The target was the YdaS antitoxin of the YdaST toxin-antitoxin system from Novosphingobium.

Target sequence: MRMDHQTIITDLGGIRALARKLGHNSHTTVQAWFDRNRIPLDRWEEVLGAAKNEGSALSVSDLLPQELRDAAA

Starting nanobody, numbered sequentially along the chain: QVQLQESGGGLVQAGGSLRLSCAASERTSKIKFMGWFRQGPGKEREFAAAIILSLGLTYYADSVKGRFTISRDNDKNTVYLQMNSLKPDDTAVYYCAASQDPYDLKPFSQDFYEYWGQGTQVTVSS

Structure prediction before any mutation:
């Protein structure tokens, strides 16, 4: 099972909306994450923070591939 | 270029403990995953433990759960493997491994890891 970061970005309002929530000057960084279907690990904390600020229940578990969710202690 | 150096191996009686260390070179800011693999006599190298450094999430092979603990230091340049309740079956060469942020997160697989140490021998006698 693959990570589906495109769906996560969409659920947080889409590329431009997420870029604004993260305080980015432009949408190009989030566009790159979307195009690759992959938010870099270094960016997970800021994405989770932005999600929490808007009342989203997004967690680290949602960003992990299923194999790593299943193996978590 | 990342270089890994293991230390802490040795001879210990069954039921004893050892702590392995793996120091990474100063160019480890891009390293996001570190783990331990082991190869016993006549066996293939197998996964033992892994940590996602930025998240602090840890994973263990079933054969070591509850006995081994992987951890990191404050600067994330060194990881440790605390091995308790050691058994003769734990006898192996233990390898430290590291990876950046690969697209396909498979920390249980040897092929996921880009950098490897030379290994340190752990021998558990009865």
């Amino acid at each position: 099972m693959r990570m589906d970061h495109q769906t996560i970005i969409t659920d947080l309002g889409g590329i431009r909306a997420l870029a604004r929530k993260l305080g980015h000057n432009s949408h190009t960084t989030v566009q790159a994450w979307f195009d690759r279907n992959r938010i870099p690990l270094d960016r997970w904390e800021e994405v989770l923070g932005a999600a929490k600020n808007e009342g989203s229940a997004l967690s680290v578990s949602d960003l992990l591939p299923q194999e790593l969710r299943d193996a978590a202690a | 270029q990342v270089q890994l150096q293991e230390s802490g191996g040795g001879l210990v009686q069954a039921g004893g403990s050892l702590r392995l260390s793996c120091a990474a070179s100063e160019r480890t800011s891009k390293i996001k995953f570190m783990g331990w693999f082991r190869q016993g006599p006549g066996k293939e190298r197998e996964f033992a433990a892994a940590i996602i450094l930025s998240l602090g999430l840890t994973y263990y092979a079933d054969s070591v759960k509850g006995r081994f603990t992987i951890s990191r230091d404050n600067d994330k340049n060194t990881v440790y493997l605390q091995m308790n309740s050691l058994k003769p079956d734990d006898t192996a060469v233990y390898y430290c491994a590291a990876s950046q942020d690969p697209y396909d997160l498979k920390p249980f697989s040897q092929d996921f890891y880009e950098y490897w140490g030379q290994g340190t021998q752990v021998t558990v006698s009865s």

None of these binders was made or tested, so all structures and binding effects are computed predictions.

## Mutant 1: three loops

This mutant combined Lys32His in the binder's CDR1, Leu55Tyr in CDR2 and Tyr103Glu in CDR3. Lys32 had touched the target's Leu41 and formed a salt bridge with Asp42, Leu55 had met Trp44, and Tyr103 had rested on Arg38 and hydrogen-bonded to the backbone of Arg36 and Asn37.

The mutant was predicted to underperform the starting design, which remained the baseline. Tyr55 additionally reached Val60, but His32 lacked the salt bridge and Glu103 kept only a backbone hydrogen bond to Arg38. Those losses may have outweighed the gain.

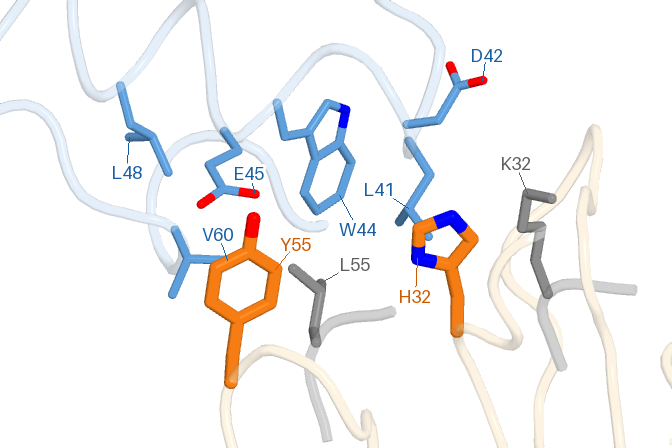
Leu55Tyr and Lys32His near the target's Leu41, Asp42, Trp44 and Val60, with old side chains gray, new ones orange and target residues blue. Throughout, dashed lines are the polar contacts of just the one model drawn; the discussion ignores those that don't recur across predictions.

## Mutant 2: position 104

Asp104Asn removed a negative charge from a CDR3 residue with no steady target contact.

With it, the predicted hold tightened, and this became the baseline. Asn104 made no steady contact either, although the binder's Lys32 now packed against the target's Asp42. The benefit was probably indirect, perhaps through the loop's shape or charge.

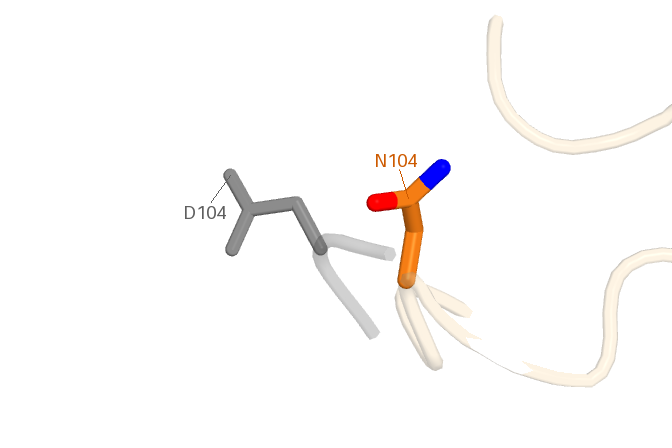
Asp104Asn, with no target residue close enough to be drawn.

## Mutant 3: along CDR3

Tyr103Phe, Leu105Phe and Pro107Ile came together. In the new baseline, Tyr103 hydrogen-bonded to the target's Arg36 and lay against Arg36, Arg38 and Pro40. Leu105 touched Trp44 and Pro65, and Pro107 touched Leu68.

Predicted binding was weakened. Phe105 reached additional residues, including Leu68, and Ile107 kept its partner, but Phe103 held only Arg38. The binder's Lys32, Ile52 and Pro102 also lost contacts. The missing tyrosine hydroxyl was a plausible cause, though it was not isolated.

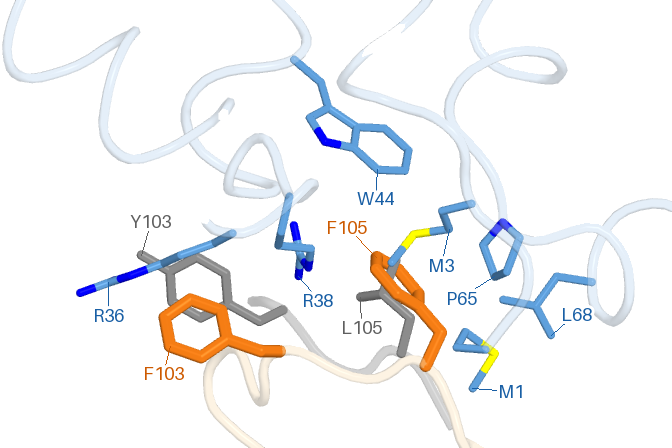
Leu105Phe and Tyr103Phe near the target's Arg36, Arg38, Trp44, Pro65 and Leu68.

## Mutant 4: an acid at 103

Tyr103Asp alone replaced the ring lying against the target's Arg36, Arg38 and Pro40.

With this substitution, modelled binding weakened. Asp103 formed a salt bridge with Arg36 and a backbone hydrogen bond to Arg38, but the packing disappeared. An exposed charge pair apparently could not replace a broad aromatic face.

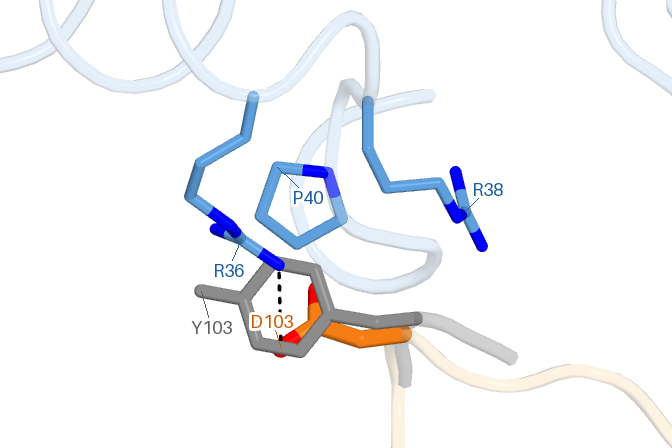
Tyr103Asp beside the target's Arg36, Arg38 and Pro40.

## Mutant 5: a larger ring at 108

Phe108Trp enlarged a CDR3 side chain resting on the target's helical residues Glu67, Leu68 and Ala71.

The mutant was predicted to fall far short of the baseline. Trp108 touched the same residues, while the binder's Leu105 gained Leu68 and Ile52 lost Leu41. The bulkier ring may have shifted the binder, but these contacts did not explain so large a drop.

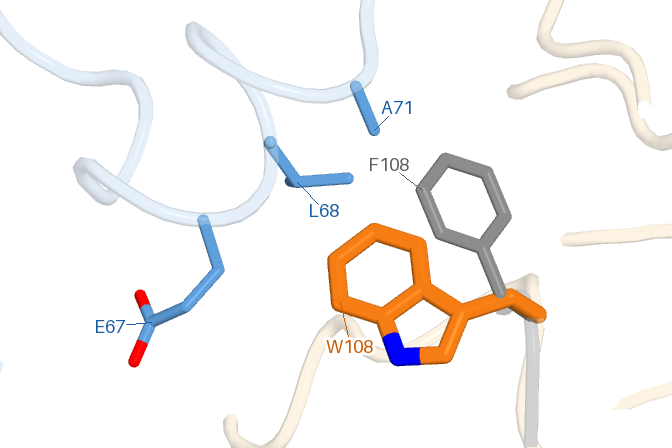
Phe108Trp against the target's Glu67, Leu68 and Ala71.

## Mutant 6: aromatics in CDR3

Here Pro102Tyr joined Leu105Trp and Phe108Tyr. Pro102 had nestled against the target's Pro40 and Leu41, with a hydrogen bond between its backbone and Leu41's. Leu105 had met Trp44 and Pro65, and Phe108 the helix around Leu68.

The expected hold loosened drastically, and no reliable binding arrangement emerged. Enlarging all three side chains may have overcrowded the interface.

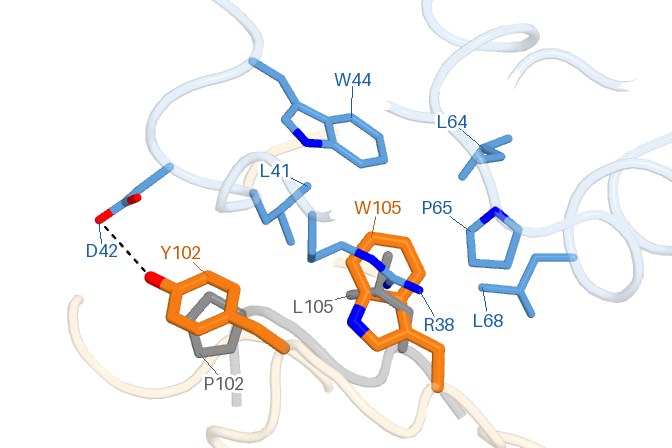
Leu105Trp and Pro102Tyr near the target's Leu41, Trp44, Pro65 and Leu68.

## Mutant 7: position 59

Tyr59Leu changed a CDR2 residue that hydrogen-bonded to the backbone of the target's Leu68 and covered Leu68, Ala71 and Ala72.

When it was introduced, predicted binding declined. Leu59 kept the alanines but lost both interactions with Leu68, suggesting that this spot needed tyrosine's reach and hydroxyl.

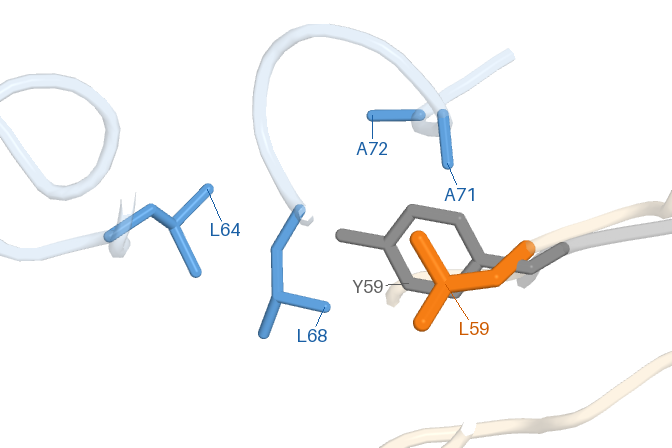
Tyr59Leu beside the target's Leu68, Ala71 and Ala72.

## Mutant 8: glycine and two acids

Ser29Gly in CDR1 accompanied Tyr103Asp and Asn104Asp. Of the old residues, only Tyr103 had steady contacts, at the target's Arg36, Arg38 and Pro40.

Modelled binding weakened sharply. The binder's Asp104 and Asp101 formed salt bridges with Arg2 and Arg38, respectively, but Asp103 only grazed the target, and Pro102 lost Pro40 and its backbone bond to Leu41. Charge pairs again seemed a poor trade for close fit.

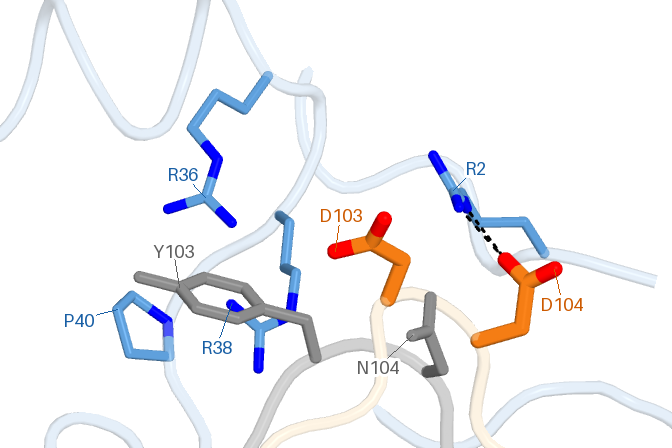
Tyr103Asp and Asn104Asp near the target's Arg2, Arg36, Arg38 and Pro40.

## Mutant 9: an amide at 103

Tyr103Gln put a neutral, flexible side chain in place of the ring contacting the target's Arg36, Arg38 and Pro40.

The mutant was predicted to perform far below the baseline and could not be placed confidently on the target. Glutamine can hydrogen-bond, so that ability alone was apparently insufficient here.

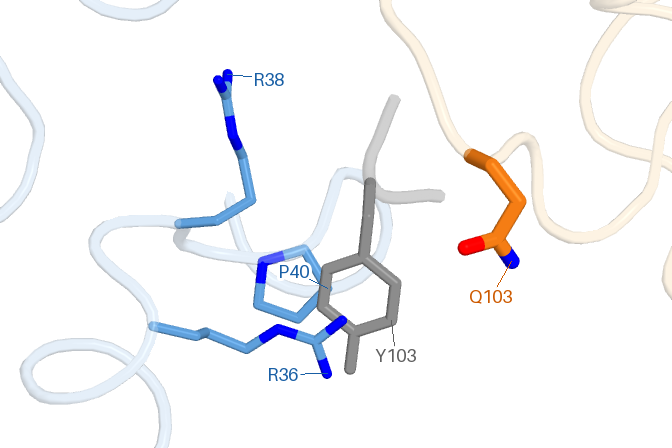
Tyr103Gln laid onto the baseline's pose, near the target's Arg36, Arg38 and Pro40.

## Mutant 10: positions 32, 59 and 108

Lys32Ala, Tyr59Met and Phe108Asp altered the binder's contacts with Leu41 and Asp42, and with the helix around Leu68.

Together they greatly loosened the predicted hold, leaving the pose uncertain. Removing two rings from that helix, while placing an acid near the target's Glu67, was a likely contributor.

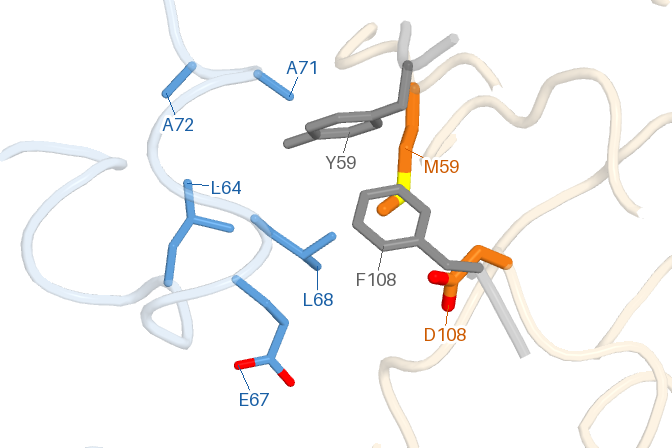
Tyr59Met and Phe108Asp near the target's Glu67, Leu68, Ala71 and Ala72.

## Mutant 11: positions 52, 59 and 102

This mutant carried Ile52Val, Tyr59Lys and Pro102Thr. Ile52, in CDR2, and Pro102 had both touched the target's Leu41, while Tyr59 had bonded to Leu68's backbone.

Computed binding was much weaker, with no dependable pose. Lysine probably suited the nonpolar helix face poorly, but its effect could not be separated from the others.

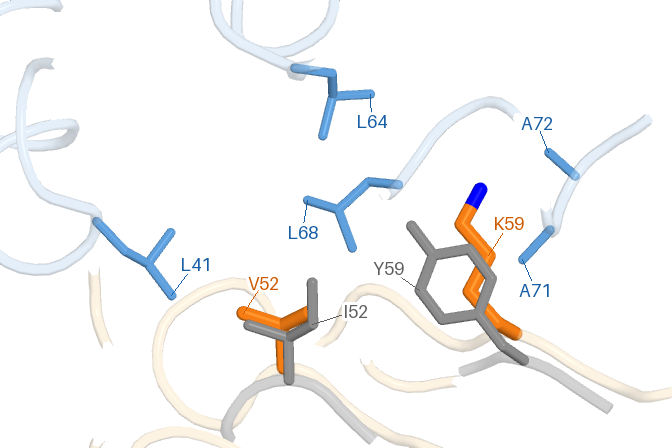
Tyr59Lys and Ile52Val near the target's Leu41, Leu68, Ala71 and Ala72.

## Mutant 12: position 102

Pro102Ile replaced the proline against the target's Pro40 and Leu41.

Predicted binding held about steady, and the baseline stayed. Ile102 preserved those contacts and the backbone bond, and picked up Asp42 as the binder's Lys32 lost it. Proline's rigid ring therefore seemed dispensable.

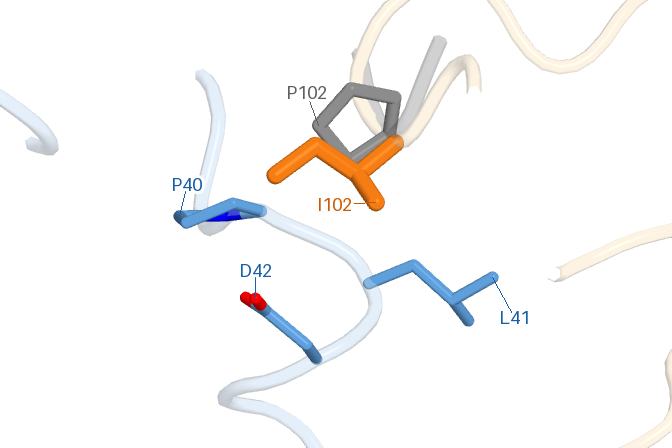
Pro102Ile beside the target's Pro40, Leu41 and Asp42.

## Mutant 13: nonpolar swaps

Ile52Pro, Leu105Ile and Phe108Leu reshaped side chains that had touched the target's Leu41, Trp44 and Pro65, and the Leu68 helix, respectively.

The mutant was predicted to trail the baseline badly, and its position on the target was unresolved. Staying hydrophobic was not enough, perhaps because proline distorted CDR2 or the other replacements fitted poorly.

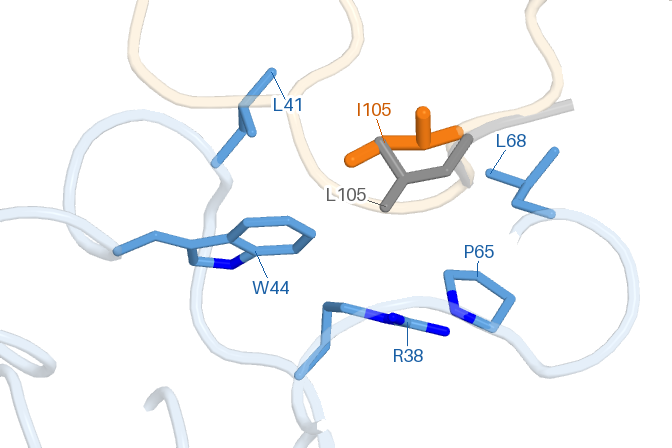
Leu105Ile among the target's Leu41, Trp44, Pro65 and Leu68.

## Mutant 14: CDR1 and CDR3

Lys32Tyr was combined with Leu105Phe and Pro107Ile. The old residues had touched the target's Leu41 and Asp42, Trp44 and Pro65, and Leu68, respectively.

The predicted hold tightened, making this the new baseline. Tyr32 and Ile107 kept their predecessors' partners, while Phe105 spanned Leu41, Trp44, Pro65 and Leu68, probably filling that hydrophobic patch better. The binder's Phe108 lost Ala71. Mutant 3 had shared both CDR3 substitutions, so keeping Tyr103, adding Tyr32, or both made the difference.

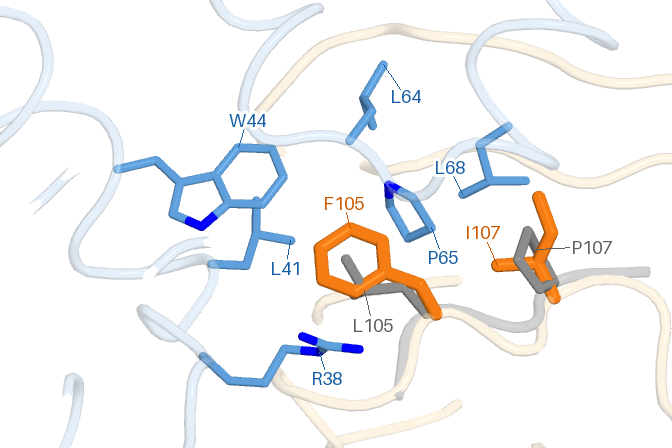
Leu105Phe and Pro107Ile near the target's Leu41, Trp44, Pro65 and Leu68.

## Mutant 15: positions 33, 59 and 102

Phe33Trp in CDR1 came with Tyr59His and Pro102Ile. Phe33 and Pro102 had flanked the target's Leu41, and Tyr59 had covered Leu68, Ala71 and Ala72.

Modelled binding fell steeply. Trp33 and Ile102 still met Leu41, but the binder's Leu55 no longer did, and His59 lost the hydrogen bond and both alanines. Since Pro102Ile had been neutral earlier, the other two substitutions were likelier causes.

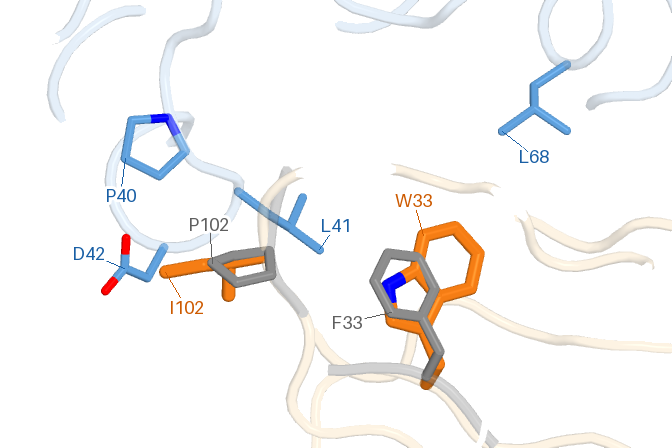
Pro102Ile and Phe33Trp near the target's Pro40, Leu41 and Asp42.

## Mutant 16: positions 32, 104 and 109

Tyr32Gly removed the ring against the target's Leu41 and Asp42, while Asn104Asp and Ser109Arg changed CDR3 residues without steady contacts.

Predicted binding weakened greatly. Gly32 only brushed Leu41, and Arg109 found no partner. The binder's Asp101 gained bonds to Arg38 and Leu41, but Pro102 lost Pro40 and its backbone bond. That shift also appeared in mutant 8, hinting that Asp104 favored a different loop arrangement.

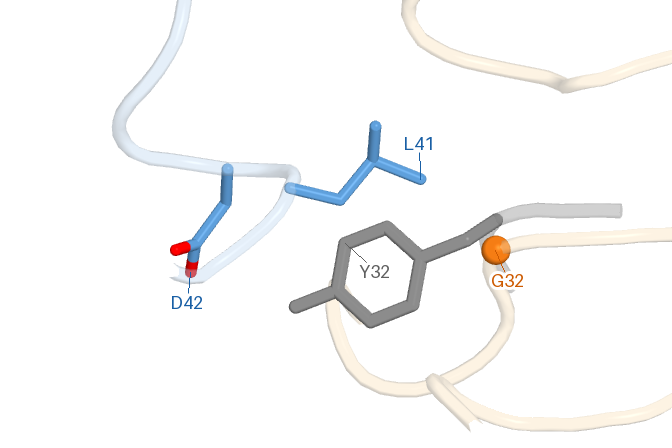
Tyr32Gly beside the target's Leu41 and Asp42.

## What the target wanted

Mutant 14 was the best design, carrying Lys32Tyr, Asp104Asn, Leu105Phe and Pro107Ile. It was predicted to bind far better than the start, with a confidently modelled interface.

Final sequence: QVQLQESGGGLVQAGGSLRLSCAASERTSKIYFMGWFRQGPGKEREFAAAIILSLGLTYYADSVKGRFTISRDNDKNTVYLQMNSLKPDDTAVYYCAASQDPYNFKIFSQDFYEYWGQGTQVTVSS

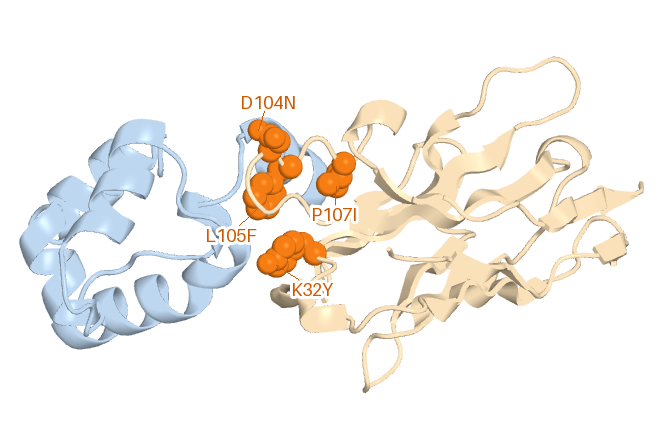
The final complex, with the target pale blue, the binder pale orange and side chains differing from the start as orange spheres.

The predictions favored close aromatic and nonpolar packing. The binder's Tyr32, Phe33, Leu55 and Pro102 surrounded the target's Leu41, with isoleucine tolerated at 102 and the backbone bond retained. Phe105 linked that patch to Trp44, Pro65 and Leu68, where Tyr59, Ile107 and Phe108 converged. Every mutant replacing Tyr59 or Tyr103, the ring against the target's Arg36 and Pro40, fared worse, and position 104 preferred neutral asparagine to aspartate.

The predictions argued against enlarging Phe108 to tryptophan, giving up tyrosine's reach at 59, or trading the ring at 103 for a salt bridge, even with the target's arginines close by.